Swapping side chains on a minibinder for a secreted protein

The starting design was a 66-residue helical minibinder with a long, aspartate-rich loop, and it had no dependable pose on its target, a secreted protein. Every structure and outcome here is a computed prediction, with no measured affinity behind it.

Target sequence: MRLHSSLLALGLLTAANLASAADVAKYDGFLCCNLRTDGSWISDSNYAEDGKRVLPVGTPVSVTGFGRNRVNLKIAGEKQSIGNDYSRDLDNTAFAARYVVTADPKLKLATFPPKIRQAITDGKLTGGMTREQVLMAVGYPISSENPNLDASLWRYWRDSFSEYQVQFGPSGKLVKVTADPQLMNLVWIP

Starting binder: QPFQMPTFAELERMSLEELIAALIQFLLSDDDDDDDDDDDASRKRRPEDLKVLVDYVLAQAERERQ

Computed backbone of the complex, before any changes:
């Protein structure tokens, strides 16, 4: 009986330690992408609305925790969250790993052609961009409308009625953006 | 199950009655502010999702008026 009681006590301590580690799944990284915050909230749709500010690709961030459908961050001492409304096929760990990367994207950005670097800095798209470069510029397309990111067509919304489509050619390079003319001026660099 | 935003393809096909029902479910939903590890546990619904639902309700109401 004493050995059985000791094993239970050890098992409980082990379980508690594992639960504590899982509850504090914090890490440091960088924003994958240009993301728009309303001050404390970033939608996974990445909508462009008046009053939002852009957090640039490569901004240092810390993952501080999770809600039911969000990842919580700390950026320059301020709390932020990325909400998961449109990518519910991803669990919180996979969702966070999309947006908070461990390698500094600015190092890779510095190696890109100047026109592509400028497009990413402006949060816009131009011909010849890879999928990675498109993601850096405008964020991930919502998973519910883009279930396979290897697809040749990605669908983005800048807001409720402002869909634009990004088409990749056989080489994996952006060949066309389709949008209404006013939206085209906002998202495209010829 | 917590409220889930309709896809844009679904929103485009929804009737005015269905859109209003979705908006009501959104407003009544027990949303994502239930964080175990976050001091900001009072954080509530996402204003952008409300805007999307309201935009689609108003657009559909206008279409049905015409």
């Amino acid at each position: 009986m004493r050995l059985h009681s000791s094993l239970l006590a050890l098992g409980l301590l082990t379980a508690a330690n594992l639960a504590s580690a899982a509850d504090v799944a914090k890490y440091d990284g960088f924003l994958c992408c240009n993301l728009r915050t309303d001050g404390s909230w970033i939608s996974d749709s990445n909508y462009a609305e008046d009053g939002k500010r852009v957090l640039p690709v490569g901004t240092p961030v810390s993952v501080t925790g999770f809600g039911r459908n969000r990842v919580n961050l700390k950026i320059a001492g301020e709390k932020q969250s990325i909400g998961n409304d449109y990518s519910r096929d991803l669990d919180n760990t996979a969702f966070a790993a999309r947006y908070v990367v461990t390698a500094d994207p600015k190092l890779k950005l510095a190696t890109f052609p100047p026109k592509i670097r400028q497009a990413i800095t402006d949060g816009k798209l131009t011909g010849g961009m890879t999928r990675e470069q498109v993601l850096m510029a405008v964020g991930y397309p919502i998973s519910s409308e883009n279930p396979n990111l290897d697809a040749s067509l990605w669908r983005y919304w800048r807001d409720s009625f402002s869909e634009y489509q990004v088409q990749f050619g056989p080489s994996g390079k952006l060949v066309k953006v389709t949008a209404d003319p006013q939206l085209m001026n906002l998202v495209w660099i010829p | 199950q917590p409220f889930q935003m309709p896809t844009f393809a679904e929103l485009e096909r929804m009737s005015l009655e269905e859109l209003i029902a979705a908006l009501i479910q959104f407003l009544l939903s027990d949303d994502d502010d239930d964080d175990d590890d976050d001091d900001d546990a009072s954080r509530k619904r996402r204003p952008e999702d409300l805007k999307v639902l309201v935009d689609y309700v108003l657009a559909q109401a206008e279409r049905e008026r015409q």

The first step put tyrosine in place of the binder's Pro2, valine in place of Phe8, and glutamine in place of Asp31 and Asp32. The bottom line was poorer predicted binding. The swaps shrank a hydrophobic side chain in helix 1, added a ring near the N-terminus and removed some loop charge. Neither version docked convincingly, so contacts could not explain the decline. The starting design remained the current lead.

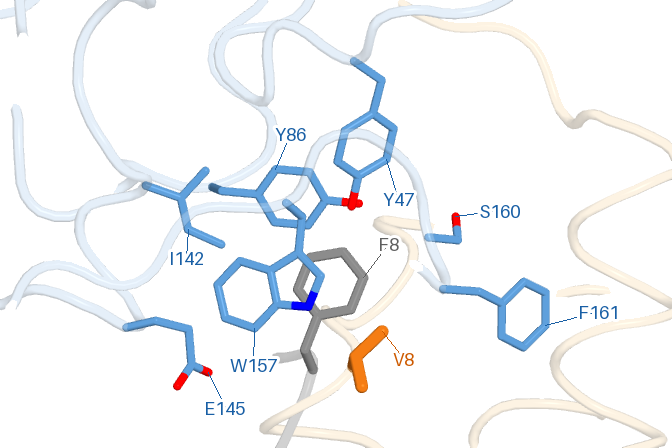
Valine in place of binder Phe8 near target Tyr47, Tyr86, Ile142 and Trp157, with the old side chain gray, the new one orange and target residues blue. In every panel, a dashed line is a polar contact in that particular model; the text counts only contacts that most of the models share.

Next came glutamate in place of Asp49 and isoleucine in place of Val52, both in helix 3. The resulting complex was predicted to be far tighter. A well-defined pose emerged, with Ile52 resting against the target's Tyr47 and Glu49 against the target's Asp85, despite their like charges. Isoleucine's extra carbon plausibly gave better cover of the aromatic ring, though the two swaps were not tested apart. This design became the current lead.

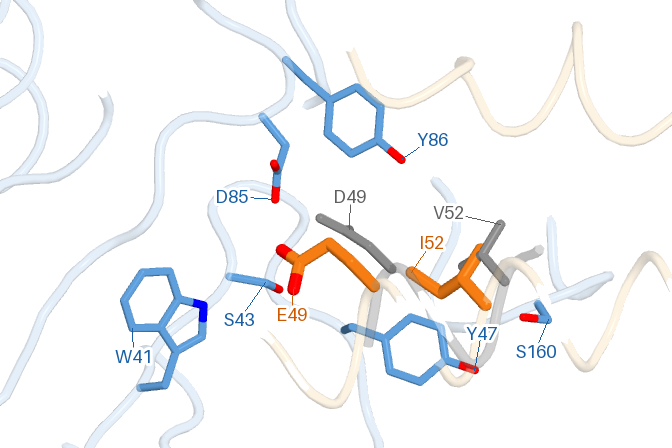
Glutamate in place of binder Asp49 and isoleucine in place of Val52, with target Trp41, Tyr47, Asp85 and Ser160.

Tyrosine in place of both Asp32 and Arg46, in the long loop, was expected to weaken binding greatly. The binder lost its defined pose. Asp32 had only grazed the target's Trp41, Asn69 and Arg70, whereas Arg46 had lain against target Trp41 and formed a salt bridge with target Asp85, although near the like-charged Arg88. Tyrosine cannot supply that positive charge, which made the loss of Arg46 the likelier cause. Both swaps were dropped.

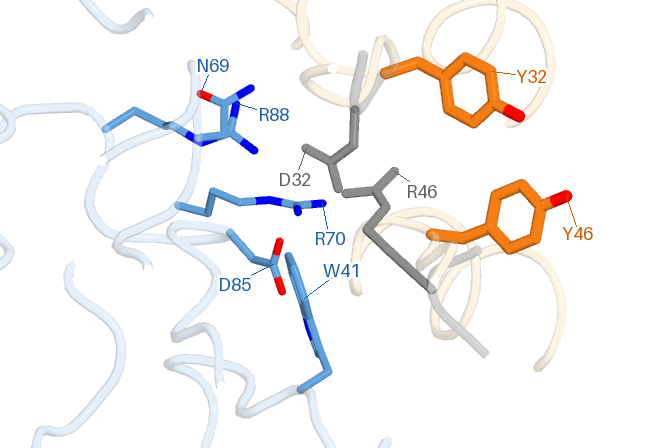
Tyrosine in place of binder Arg46 and Asp32, with target Trp41, Asn69, Arg70, Asp85 and Arg88.

The sequence with proline in place of Ala9 and glutamate in place of Asp33 bound about as tightly as the current lead in the model. In helix 1, Pro9 kept alanine's contact with target Trp157 and also met target Glu145. In the loop, Glu33 gave up aspartate's salt bridge to target Arg68 and merely brushed it and Gly67. The gain and loss may have cancelled, or both may have been minor. Neither swap was kept.

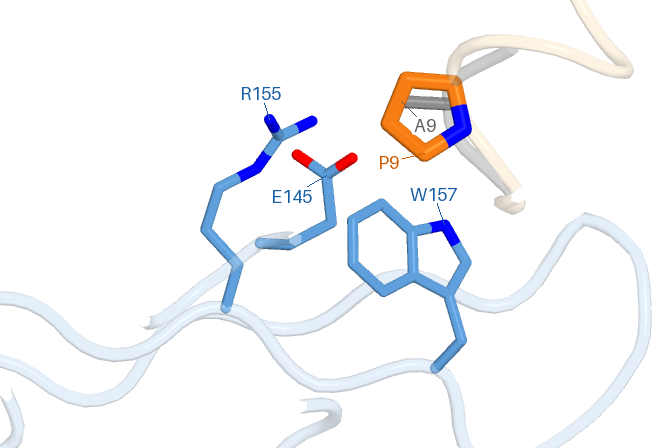
Proline in place of binder Ala9, with target Glu145, Arg155 and Trp157.

With lysine in place of Arg45 and arginine in place of Lys51, the binder was predicted to grip the target better. Loop position 45 made no lasting contact either way. In helix 3, Lys51 had simply leaned on target Glu49, while Arg51 added salt bridges to it and to target Asp38. Arginine's broad charged tip suits neighboring carboxylates and probably helped. Elsewhere, binder Glu48 gained a hydrogen bond to target Ser45, and binder Thr7 lost one to target Glu145. Both swaps entered the current lead.

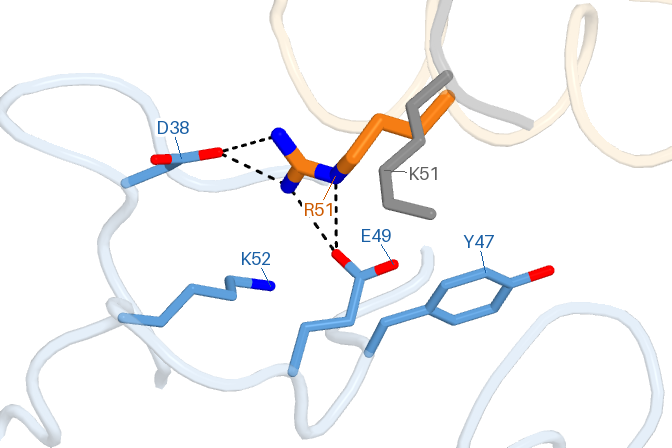
Arginine in place of binder Lys51, with target Asp38, Tyr47, Glu49 and Lys52.

For serine in place of Thr7 and histidine in place of the binder's Glu49, the verdict was improved predicted binding. Thr7, just before helix 1, had touched target Ser144, whereas Ser7 hydrogen-bonded to target Glu145. Binder Glu49 had hydrogen-bonded to target Trp41 and Ser43 but sat close to the target's acidic Asp44 and Asp85. His49 traded all this for a hydrogen bond to Asp85, plausibly relieving repulsion. The pose also shifted, bringing binder Ala9 and Glu12 against target Trp157, so the credit could not be divided. Both swaps were carried forward.

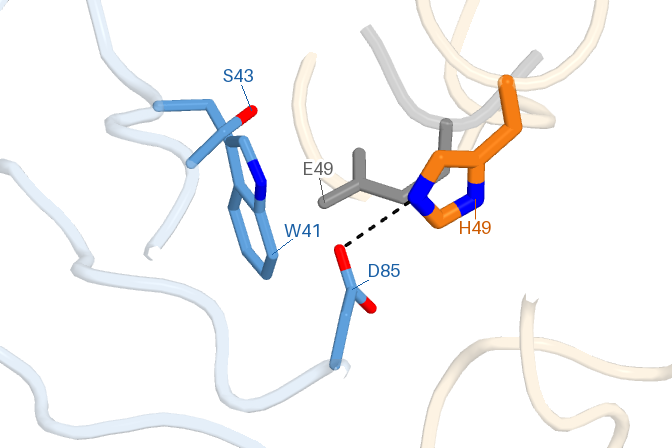
Histidine in place of binder Glu49, with target Trp41, Ser43 and Asp85.

The complex with tyrosine in place of Phe8 and valine in place of Ala59 was likely looser than that of the current lead. Phe8 had contacted target Tyr47 and Trp157. Tyr8 kept Trp157 but exchanged Tyr47 for Ile142, and its hydroxyl may have fitted poorly in this largely hydrophobic patch. In helix 3, Val59 met target Phe161 as alanine had, while binder Asp55 lost touch with that ring. Binder Arg46 regained its salt bridge to target Asp85, but the pair was still set aside.

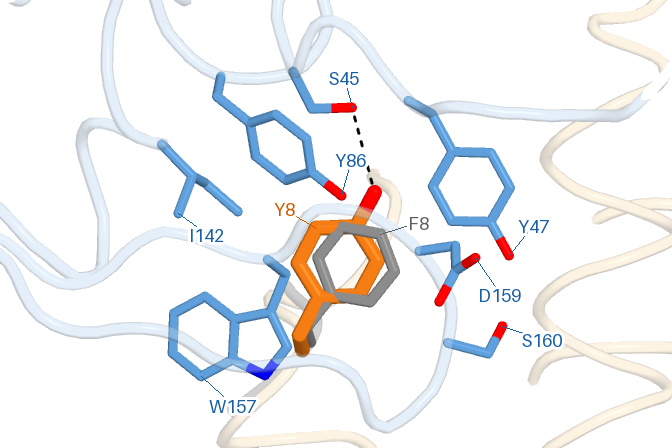
Tyrosine in place of binder Phe8, with target Tyr47, Tyr86, Ile142 and Trp157.

Glutamate in place of Pro2 with leucine in place of Asp55 was expected to weaken binding sharply. Pro2 had rested on target Arg68, and Glu2 instead found a hydrogen bond to target Asn69 and a salt bridge to Arg88. Asp55 had hydrogen-bonded to target Ser160 and fitted against both it and Phe161, but Leu55 hardly reached either. This suggested that the helix 3 site preferred a compact polar side chain, even beside an aromatic ring. The current lead stood.

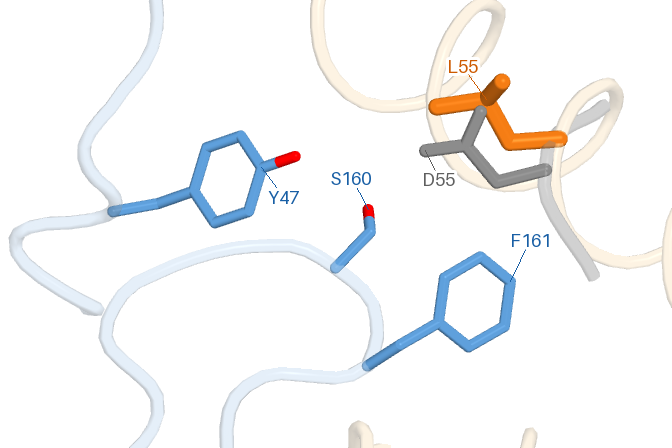
Leucine in place of binder Asp55, with target Tyr47, Ser160 and Phe161.

The next step put proline in place of Phe8, asparagine in place of Glu12 and the binder's Asp38, and histidine in place of Tyr56. This sequence bound more tightly in the model. Pro8 retained target Tyr47 and Trp157 and added Tyr86, Ile142 and Ser160. Proline suits the start of a helix, and its compact ring may have nestled closer among the aromatics. Asn12 exchanged a hydrogen bond to target Trp157 for one to the backbone of Ser160, and removed a negative charge near target Glu163.

His56 stayed against target Ser160 and Phe161, with its hydrogen bond going to Ser160 where tyrosine's had gone to the Phe161 backbone. Binder position 38 had no stable partner before or after. Binder Asp55 lost its hydrogen bond to target Ser160, so that bond was apparently dispensable here. No swap was isolated, and all four joined the current lead.

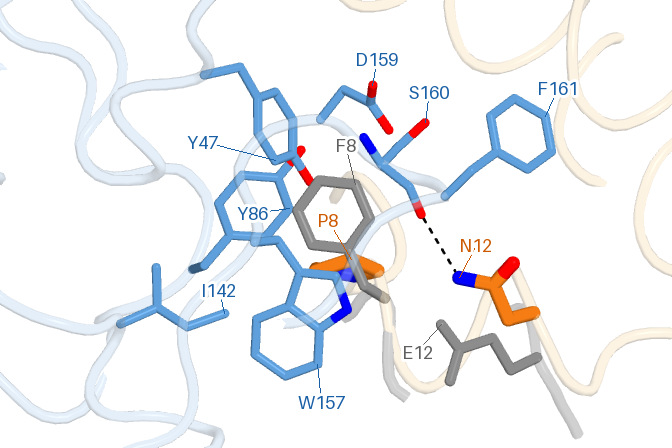
Proline in place of binder Phe8 and asparagine in place of Glu12, with target Tyr47, Tyr86, Ile142, Trp157 and Ser160.

With glutamate in place of Pro2 and glycine in place of Ala9, the binder's predicted grip was about the same. Pro2 had only skimmed target Arg68, and Glu2 again paired with target Asn69 and Arg88. Gly9, lacking a methyl group, gave up most of alanine's contact with target Glu145 and Trp157. Neither was kept, but the tolerance of Glu2 here pointed toward Leu55 as the source of the earlier large loss.

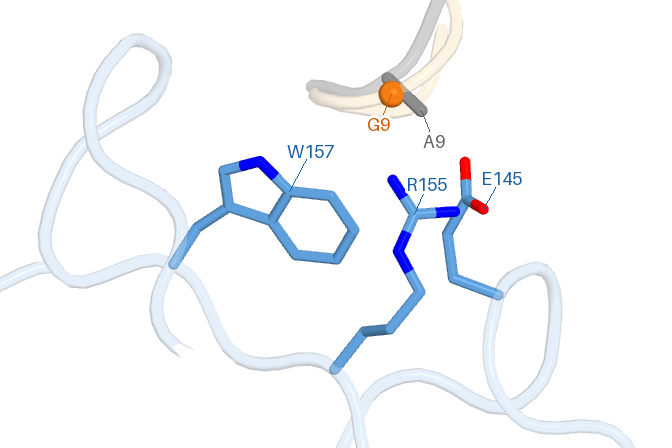
Glycine in place of binder Ala9, with target Glu145, Arg155 and Trp157.

For isoleucine in place of Gln4 and glycine in place of Asp32, the upshot was essentially unaffected predicted binding. Gln4 had lain along target Arg88, which Ile4 scarcely met. Asp32 had no regular partner, and Gly32 only brushed target Arg68. Binder Asp35 picked up a salt bridge to target Arg70 and a hydrogen bond to Asn72 with no net benefit, suggesting that these loop contacts counted for little. The current lead was unchanged.

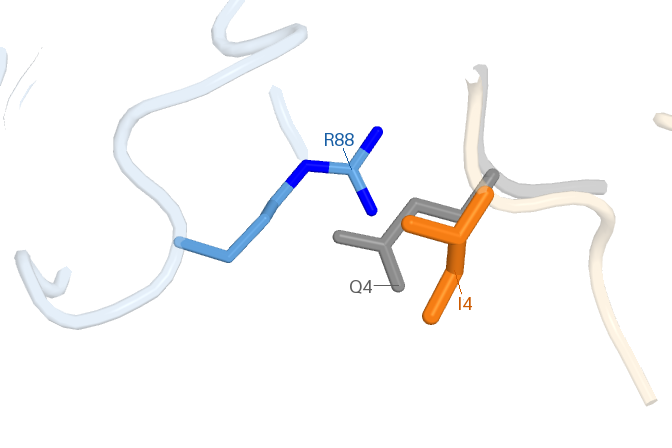
Isoleucine in place of binder Gln4, with target Arg88.

Another step placed isoleucine in place of Pro8, leucine in place of Glu48, valine in place of Ile52 and asparagine in place of Asp55. The complex was likely far looser, and no reliable pose remained. Pro8 had filled the target's aromatic patch, and Ile52 had covered target Tyr47 and Ser160. Glu48 had formed a salt bridge with target Lys52, though close to target Glu49, and Asp55 had touched target Phe161. Disturbing both contacts with Tyr47 at once was a plausible cause, but any of the swaps could have contributed. All were discarded.

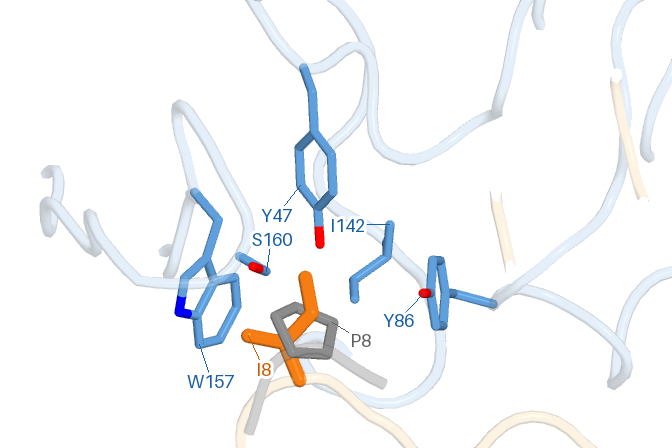
Isoleucine in place of binder Pro8, with target Tyr47, Tyr86, Ile142, Trp157 and Ser160.

Isoleucine in place of Asp35 with tyrosine in place of Ile52 was expected to leave binding much as it was. Loop position 35 went from grazing target Phe66 and Gly67 to grazing Arg68. Tyr52 preserved the contacts with target Tyr47 and Ser160 and extended to hydrogen-bond with target Glu49. The site evidently had room for a ring, but the pair offered no advantage and was not adopted.

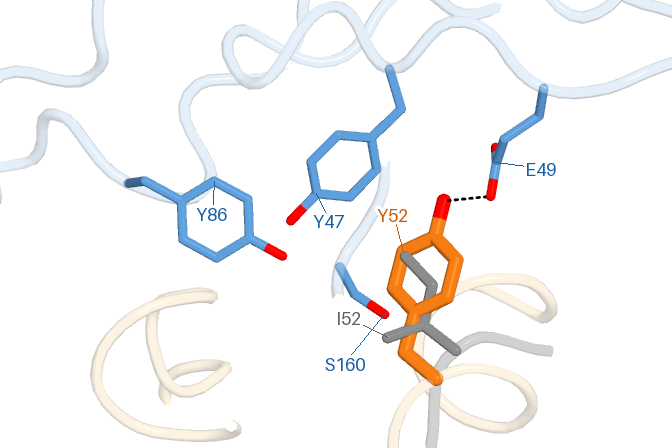
Tyrosine in place of binder Ile52, with target Tyr47, Glu49, Tyr86 and Ser160.

The sequence with leucine in place of Ala9, proline in place of Asp33, glutamate in place of Asp35 and asparagine in place of Asp55 bound with similar modelled tightness. Leu9 added target Arg155 to alanine's partners. Pro33 leaned on target Arg68 without aspartate's hydrogen bond to its backbone, and Glu35 found no lasting contact. Asn55 stayed on target Phe161, which made it an unlikely sole cause of the earlier collapse. The pose shifted, and binder Arg46 left target Trp41 and Asp85, perhaps offset by new loop contacts such as binder Asp39 with target Arg70. None of the swaps was retained.

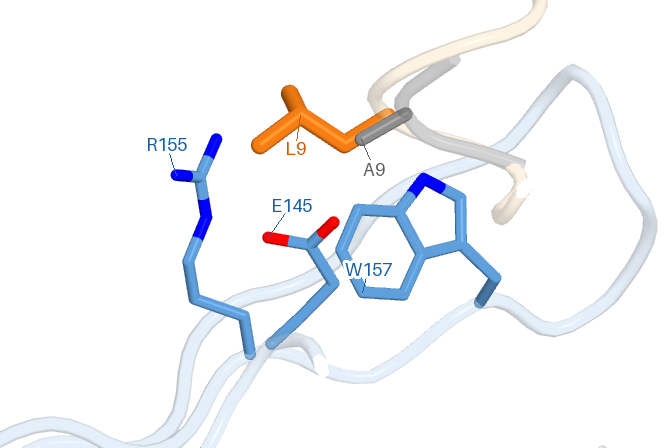
Leucine in place of binder Ala9, with target Glu145, Arg155 and Trp157.

With aspartate in place of Gln4 and glutamate in place of Asn12, the binder was predicted to hold on about equally well. Asp4 turned a simple contact with target Arg88 into a salt bridge, while Glu12 lost asparagine's hydrogen bond to the backbone of target Ser160. The binder's N-terminal backbone gained hydrogen bonds, but Pro8 slipped off target Tyr47 and Tyr86. These changes seemed to balance, and the current lead stayed.

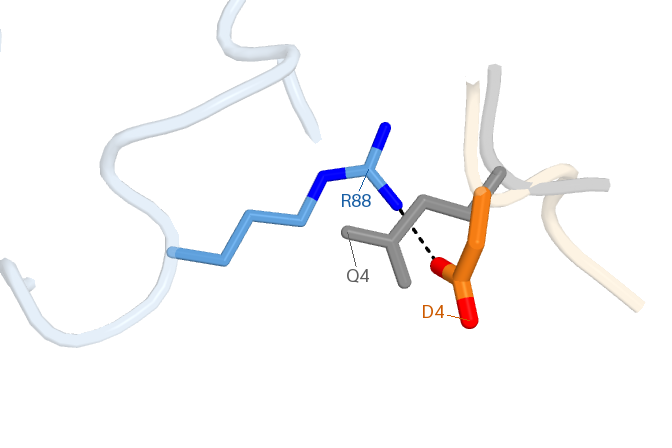
Aspartate in place of binder Gln4, with target Arg88.

The best design overall came from the ninth step and was predicted to bind far better than the start, with a well-defined interface. Its changed residues were Ser7, Pro8, Asn12, Asn38, Lys45, His49, Arg51, Ile52 and His56.

Final binder: QPFQMPSPAELNRMSLEELIAALIQFLLSDDDDDDDDNDDASRKKRPEHLRILVDHVLAQAERERQ

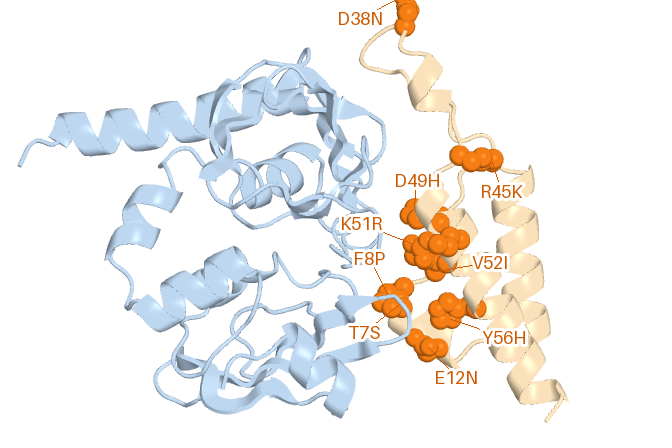
The whole final complex, with the target pale blue, the binder pale orange and side chains that differ from the start as orange spheres.

The predictions favored a binder that covered the target's Tyr47, Tyr86, Ile142, Trp157, Ser160 and Phe161 with helices 1 and 3. Proline at binder position 8 and a side chain larger than valine at 52, isoleucine or tyrosine, suited this patch. Around target Ser160 and Phe161, they favored histidine at 56, aspartate or asparagine at 55, and alanine at 59. The target's acidic residues were best met by donors and positive charges: serine at binder position 7 for Glu145, arginine at 46 and histidine at 49 for Asp85, and arginine at 51 for target Glu49. Binder positions 4, 9, 12, 33 and 35 were fairly forgiving, and extra salt bridges at the N-terminus brought no clear predicted gain.

The swaps to avoid were chiefly tyrosine at binder position 46, leucine at 55, valine at 52, and valine, isoleucine or tyrosine at 8. Each was tried alongside other changes, so these cautions remain inferences from the predictions.